User: How can a nanobody grip a site where hydrophobic side chains lie among acidic ones? Covering the former is favorable, but taking water from the latter has a cost. The target is the chaperone SicP from Enterobacterales.

Target sequence: MSQYIKQQILFLSKQLGIDVFLDDKQQAILLIDGVHPISIRLVDGVWQFHAMICYASDVMDSNGIYKKILSVNISEQEYGGGGLCLDESANAILYILNPTCNDHAEDLYNKLNGFVNRVDAIREMVL

Starting nanobody: EVQLLESGGGEVQPGGSLRLSCAASGFSFISLKMHWYRQAPGKQREWVSTISRSGRAYYASSVKGRFTISRDNAKNTLYLQMSSLRAEDTAVYYCAKVKVTTLGQPPITYWGQGTLVTVKP

Computed backbone of the complex, before any changes:
Amino acid sequence: MSQYIKQQILFLSKQLGIDVFLDDKQQAILLIDGVHPISIRLVDGVWQFHAMICYASDVMDSNGIYKKILSVNISEQEYGGGGLCLDESANAILYILNPTCNDHAEDLYNKLNGFVNRVDAIREMVL
Amino acid sequence: EVQLLESGGGEVQPGGSLRLSCAASGFSFISLKMHWYRQAPGKQREWVSTISRSGRAYYASSVKGRFTISRDNAKNTLYLQMSSLRAEDTAVYYCAKVKVTTLGQPPITYWGQGTLVTVKP
């Protein structure tokens, strides 16, 4: 793990008031609002964020939500660069982003803040 | 580090209105929701309303239709507009947020000091 990645994790930990550490899968899972898991993960030395939007089984109008997902994904090309996905093995709708982080210590935190804000907006659009 | 400071409480006649404010500072902006709770004398603290970061609002049945929660993210301020106030709304009102934690940790809530609302009989 590069030195600037370690500094980014340390900065994030300080901002959150918790000890953030990556597990043996290079992942940390944060719990937003006590209920919404957000994953940060290193994939080949590069950050990737995952958020679960909902379980597909919790959706009353599955045809409606899939159309909304496709529509949201068009606009995502402009705003976040992430994508909504169906994870069939988990039967879950996920939002996944590969943020372009610079090497500054605060950038992981800044990118994660933008991601969390985007997740909130996406939930409003599709749920 | 996290500070929540409520204001806007006071005395009001039944049927009156008040607007509460909560100035927030020093907390992680990753939290997506903020809350209002209230505690009447001798009672347990009860949930009143919740707002998401994007503005979606939720209410306890006892206040739905009378109270409106809102937020101004640029000012880092939470509001509760109360109308058609009743004697049973008399309470200390608290704003609150849940701390961001890692998975498997119990939730921890940050509370303000509270602001008193008194609805005269």

Advisor: It has to fit the nonpolar surface while giving buried polar groups partners. All structures and binding outcomes here are computed predictions, not measurements. Numbering is sequential along each chain, with no antibody scheme. Each round modifies the parent, meaning the best design so far.

User: Should L32K, in CDR1, be considered a downgrade from the parent?

Advisor: No, it is predicted to be essentially a lateral move, so the parent stays. Leucine rests against target I32, D33, V116 and D120. Lysine keeps V116, hydrogen-bonds to target N117 and makes a backbone hydrogen bond with D33, while binder R53 and R56 lose some packing. The polar gains may offset those losses.

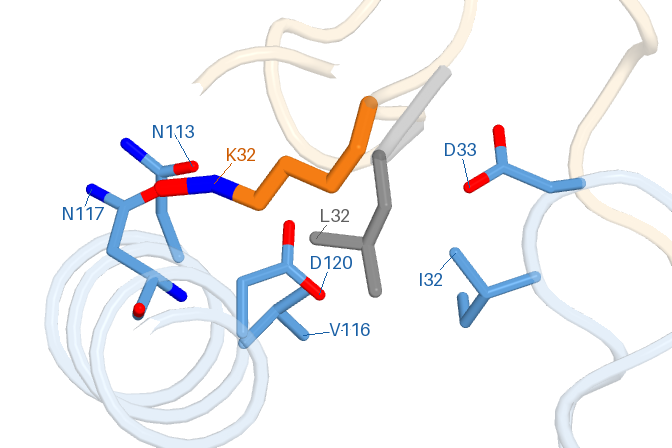
L32K near target I32, D33, V116, N117 and D120, with the old side chain gray, the new one orange and target residues blue. Here and below, any dashes link polar atoms that lie close in one sampled model; some don't hold up in repeat predictions, and the text doesn't count them.

User: Explain briefly how I30Y, in CDR1, changes binding.

Advisor: It leaves predicted binding about as is, and is not kept. Isoleucine touches target I32 and V116, whereas tyrosine finds no stable partner. Binder F29 also loses target Y109, and binder R53 its hydrogen bond to target N117. The contacts do not explain why this costs so little.

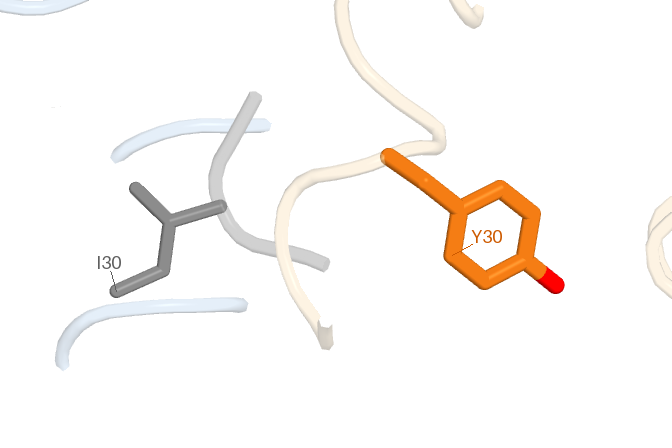
I30Y with the old binder laid onto the new pose, and no target residue close enough to draw.

User: Does K33S, in CDR1, leave the target bound more firmly?

Advisor: No, less firmly in the prediction, so lysine stays. It lies against target D33, while the serine variant cannot be placed reliably. Serine may be too short to cover that aspartate.

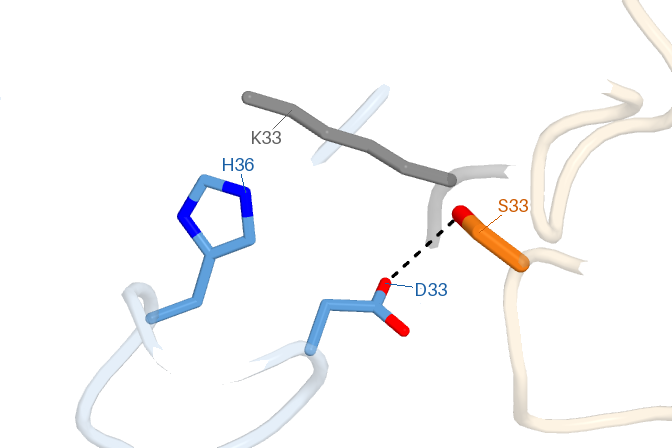
K33S near target D33 and H36.

User: Is the CDR3 variant T102N a stronger or weaker binder than the parent?

Advisor: Stronger, as modelled, and it becomes the parent. Threonine only grazes target I18, D19 and I29 to L31. Asparagine hydrogen-bonds to the D19 backbone, and binder I30 gains contact with target L16. The amide probably reaches a partner that threonine's hydroxyl cannot.

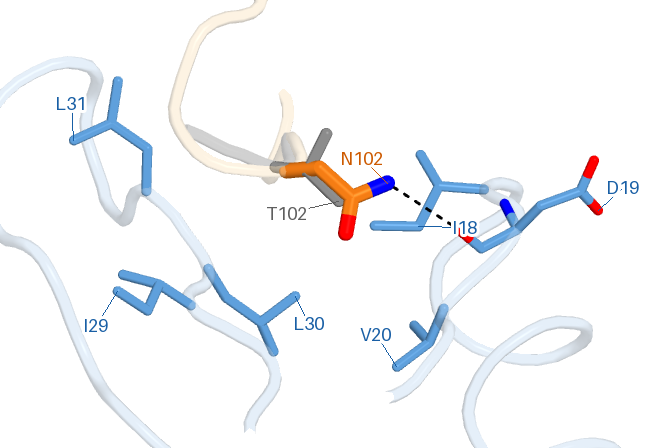
T102N near target I18, D19, V20 and I29 to L31.

User: Would V100Y, in CDR3, be a stronger or weaker candidate?

Advisor: Far weaker, the prediction suggests, so it is dropped. Valine nestles against target L16 and I32, and with tyrosine no dependable complex emerges. The ring is probably too large for this hydrophobic spot.

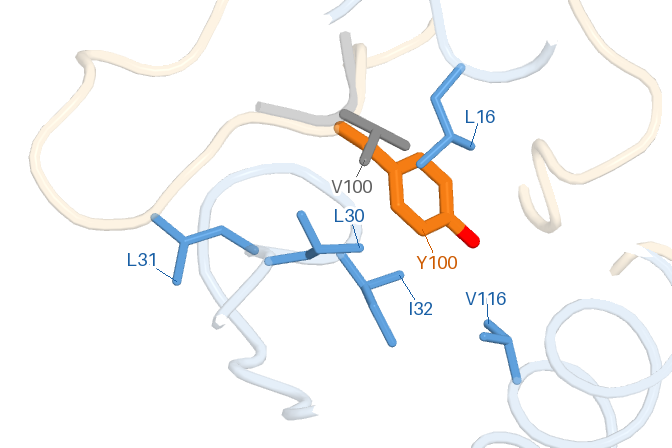
V100Y near target L16, L30, L31, I32 and V116.

User: Is V100L a downgrade from the parent?

Advisor: Yes, a large predicted downgrade, and valine stays. Its fit against target L16 and I32 again gives way to an uncertain pose. Leucine is also hydrophobic, but longer and branched farther out, so size and shape appear to matter.

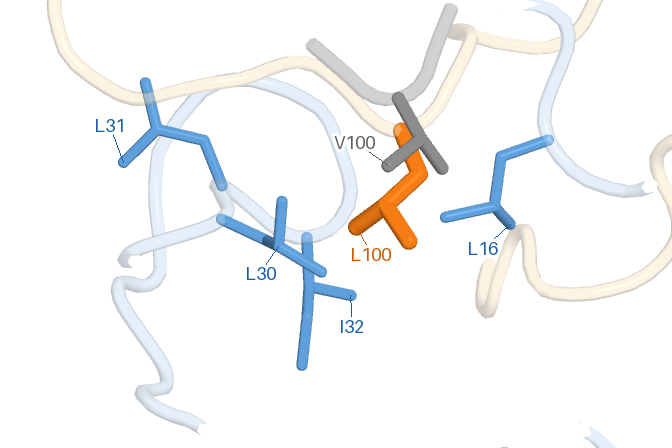
V100L near target L16, L30, L31 and I32.

User: How does K33Q change binding?

Advisor: It leaves computed binding much as it is, and the parent stands. Lysine and glutamine both lean on target D33 and make a backbone hydrogen bond with it. Together with the serine result, this suggests that reach matters more than positive charge.

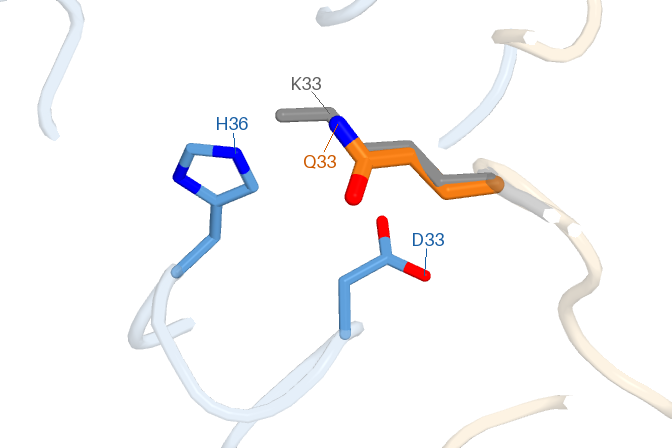
K33Q near target D33 and H36.

User: Does L32I hold the target more firmly than the parent does?

Advisor: No, about as firmly by prediction, so leucine stays. Both touch target D120 and make a backbone hydrogen bond with target D33. Isoleucine trades packing on target V116 for D33. Binder S54 gains a backbone hydrogen bond with D120, and binder R56 a salt bridge with target E124, with no evident net benefit.

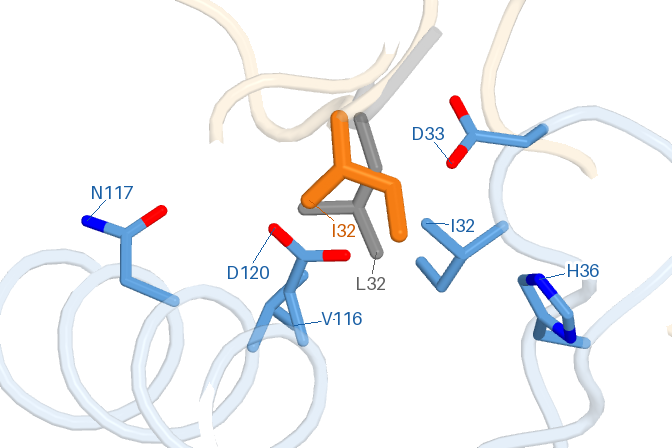
L32I near target I32, D33, V116 and D120.

User: Is L103A, in CDR3, a stronger or weaker binder?

Advisor: Neither, it is modelled on par with the parent, which stays. Both residues touch I29 in a target strand and pair with it backbone to backbone. That bond needs no long side chain, which may explain the tolerance.

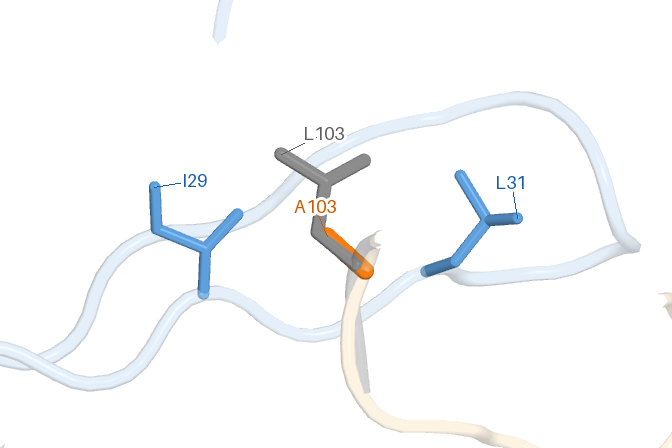
L103A near target I29 and L31.

User: Would V98Y, in CDR3, make a stronger or weaker candidate?

Advisor: Neither; it seems equivalent in the prediction and is not adopted. Valine touches target D33. Tyrosine adds target G34, and binder V100 picks up target L30. There appears to be room for a ring beside this loop, but little reward.

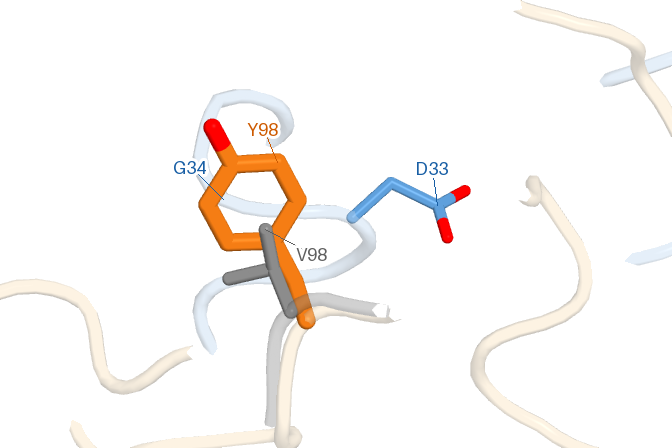
V98Y near target D33 and G34.

User: Should S31T/T101K, in CDR1 and CDR3, count as a downgrade?

Advisor: Yes, a large computed downgrade, and neither replacement is kept. In the parent, S31 hydrogen-bonds to target D33, and T101 pairs backbones with target L31. The variant has no reliable pose. Either interaction could be disturbed, so neither replacement can be blamed alone.

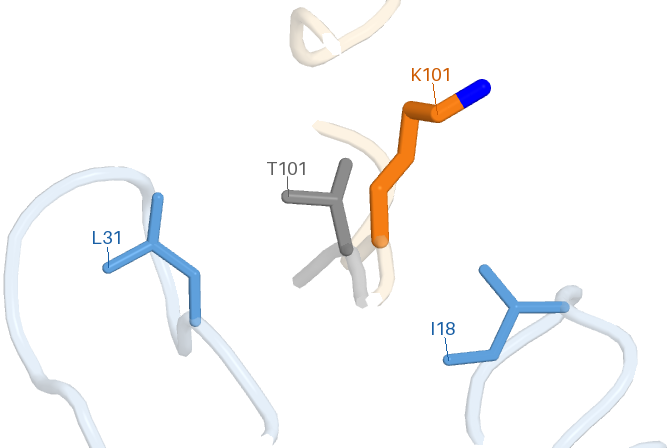
T101K near target I18 and L31.

User: How does V98I change binding?

Advisor: It leaves expected binding about as is, so valine remains. Both side chains rest on target D33, and the extra carbon finds no new partner.

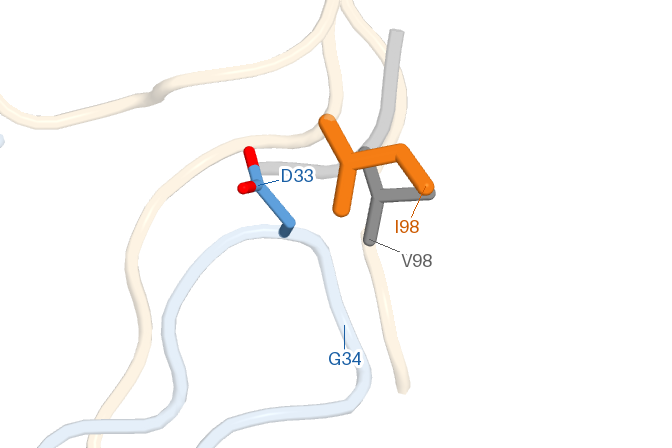
V98I near target D33 and G34.

User: Is the target bound more firmly with F29N, in CDR1?

Advisor: Yes, more firmly as predicted, and this becomes the parent, with T102N retained. Phenylalanine by now only brushes target Y109 and N113. Asparagine settles against Y109 and makes a backbone hydrogen bond with it, while binder S54 gains one with target D120. The smaller residue may let the loop sit closer to the target helix.

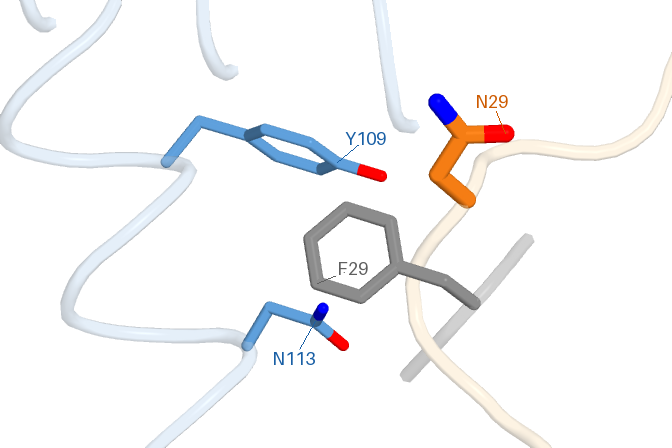
F29N near target Y109 and N113.

User: Is R53W, in CDR2, stronger or weaker than this parent?

Advisor: Neither, its predicted binding is about on par, and arginine stays. Arginine forms a salt bridge with target D33 and lies along target V116, N117 and D120. Tryptophan keeps only N117. Gains elsewhere may compensate, as binder I30 meets V116 and binder S31 hydrogen-bonds to D33.

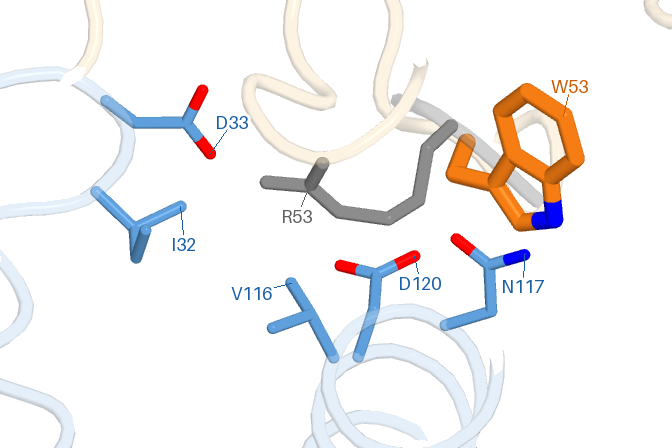
R53W near target D33, V116, N117 and D120.

User: Would N102D be a stronger or weaker candidate?

Advisor: Weaker, by prediction, so asparagine stays. The hydrogen bond to the target D19 backbone disappears, and aspartate merely skims target I18 and I29 to L31. New contacts by binder I30 and R53 do not make up for it. A plausible reason is that the amide donates a hydrogen bond, which a carboxylate cannot do.

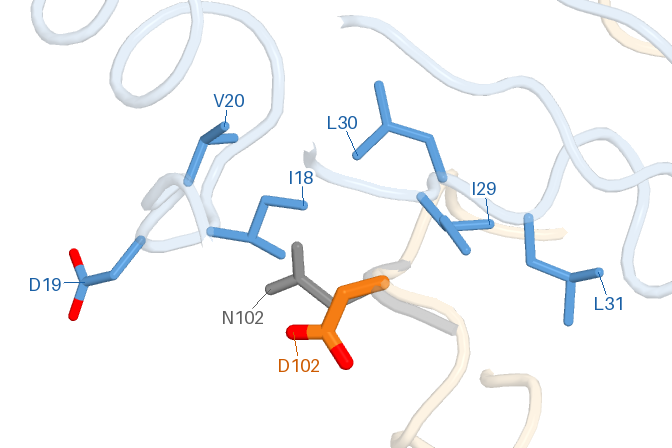
N102D near target I18, D19, V20 and I29 to L31.

User: Is R56K, in CDR2, a downgrade?

Advisor: No, essentially a lateral move as modelled, and the parent is unchanged. Both long, positive side chains lie against target E124, so arginine's particular head group seems unnecessary here.

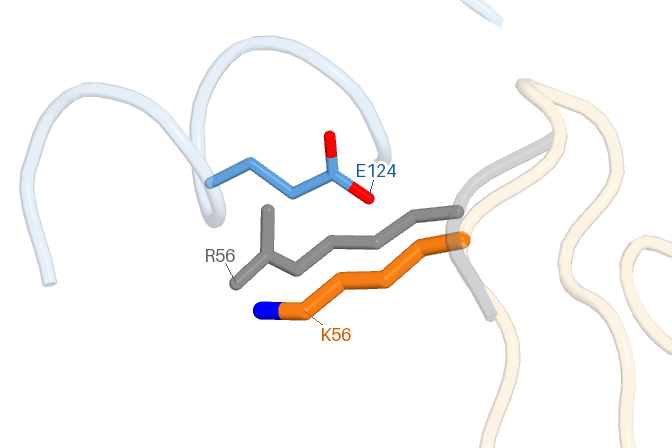
R56K near target E124.

User: Explain briefly what I30H does to binding.

Advisor: It erodes predicted binding and is dropped. Isoleucine now sits among target L16, Y109, L112 and N113, with a backbone hydrogen bond to Y109. Histidine scarcely reaches N113, and binder S54 loses its hydrogen bonding to target D120. A polar ring may suit this largely nonpolar patch poorly. Tyrosine's tolerance comes in an earlier parent, where the position is less engaged.

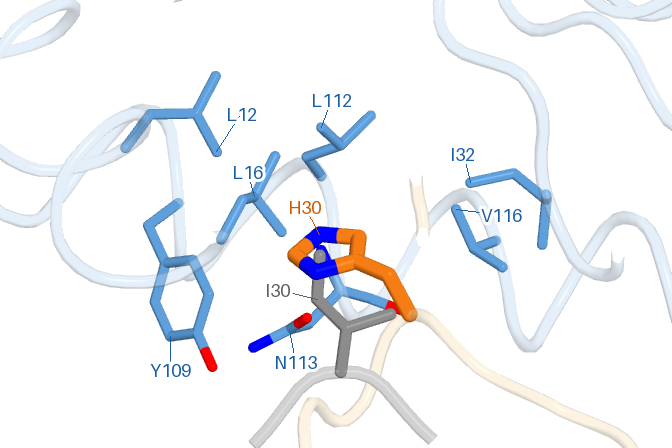
I30H near target L16, Y109, L112 and N113.

User: Does K33Y/S52R, in CDR1 and CDR2, leave the target bound more firmly?

Advisor: Yes, more firmly in the prediction, and both are carried forward. Tyrosine preserves lysine's contacts with target D33 and adds a hydrogen bond to target H36. Serine hardly reaches target D120 and E124, whereas arginine forms salt bridges with both, although binder S54 stops hydrogen-bonding to D120. Both replacements look chemically suitable, but their contributions cannot be separated.

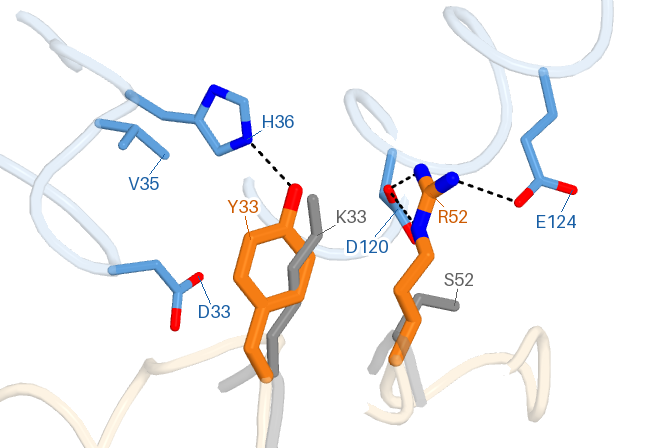
K33Y/S52R near target D33, H36, D120 and E124.

User: Which design ranks best overall?

Advisor: The one carrying F29N/K33Y/S52R/T102N. It is predicted to bind far better than the start, and its interface is modelled with confidence.

Final nanobody: EVQLLESGGGEVQPGGSLRLSCAASGFSNISLYMHWYRQAPGKQREWVSTIRRSGRAYYASSVKGRFTISRDNAKNTLYLQMSSLRAEDTAVYYCAKVKVTNLGQPPITYWGQGTLVTVKP

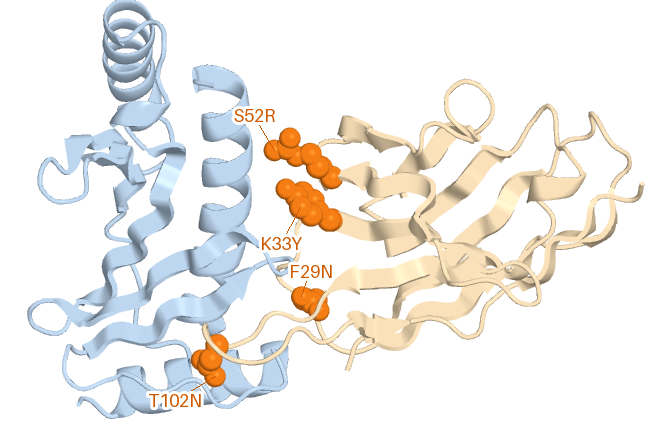
The whole final complex, with the target pale blue, the binder pale orange and side chains that differ from the start as orange spheres.

User: What does this target want from a binder?

Advisor: The predictions favor compact hydrophobic contacts with polar partners around them. Binder V100 fits against target L16, L30 and I32, while binder I30 covers target L16, I32, Y109 and L112. Binder T101 and L103 pair backbones with the target strand, and an amide at binder 102 reaches the target D19 backbone.

They also favor asparagine at binder 29, beside target Y109, and the combination of binder Y33, bonding to target H36, with binder R52, facing the acidic target D120 and E124. Binder positions 32, 53, 56, 98 and 103 tolerate the replacements tried.

In the binder, the predictions argue against enlarging V100, shortening position 33 to serine, putting histidine at 30 or aspartate at 102, and combining S31T with T101K.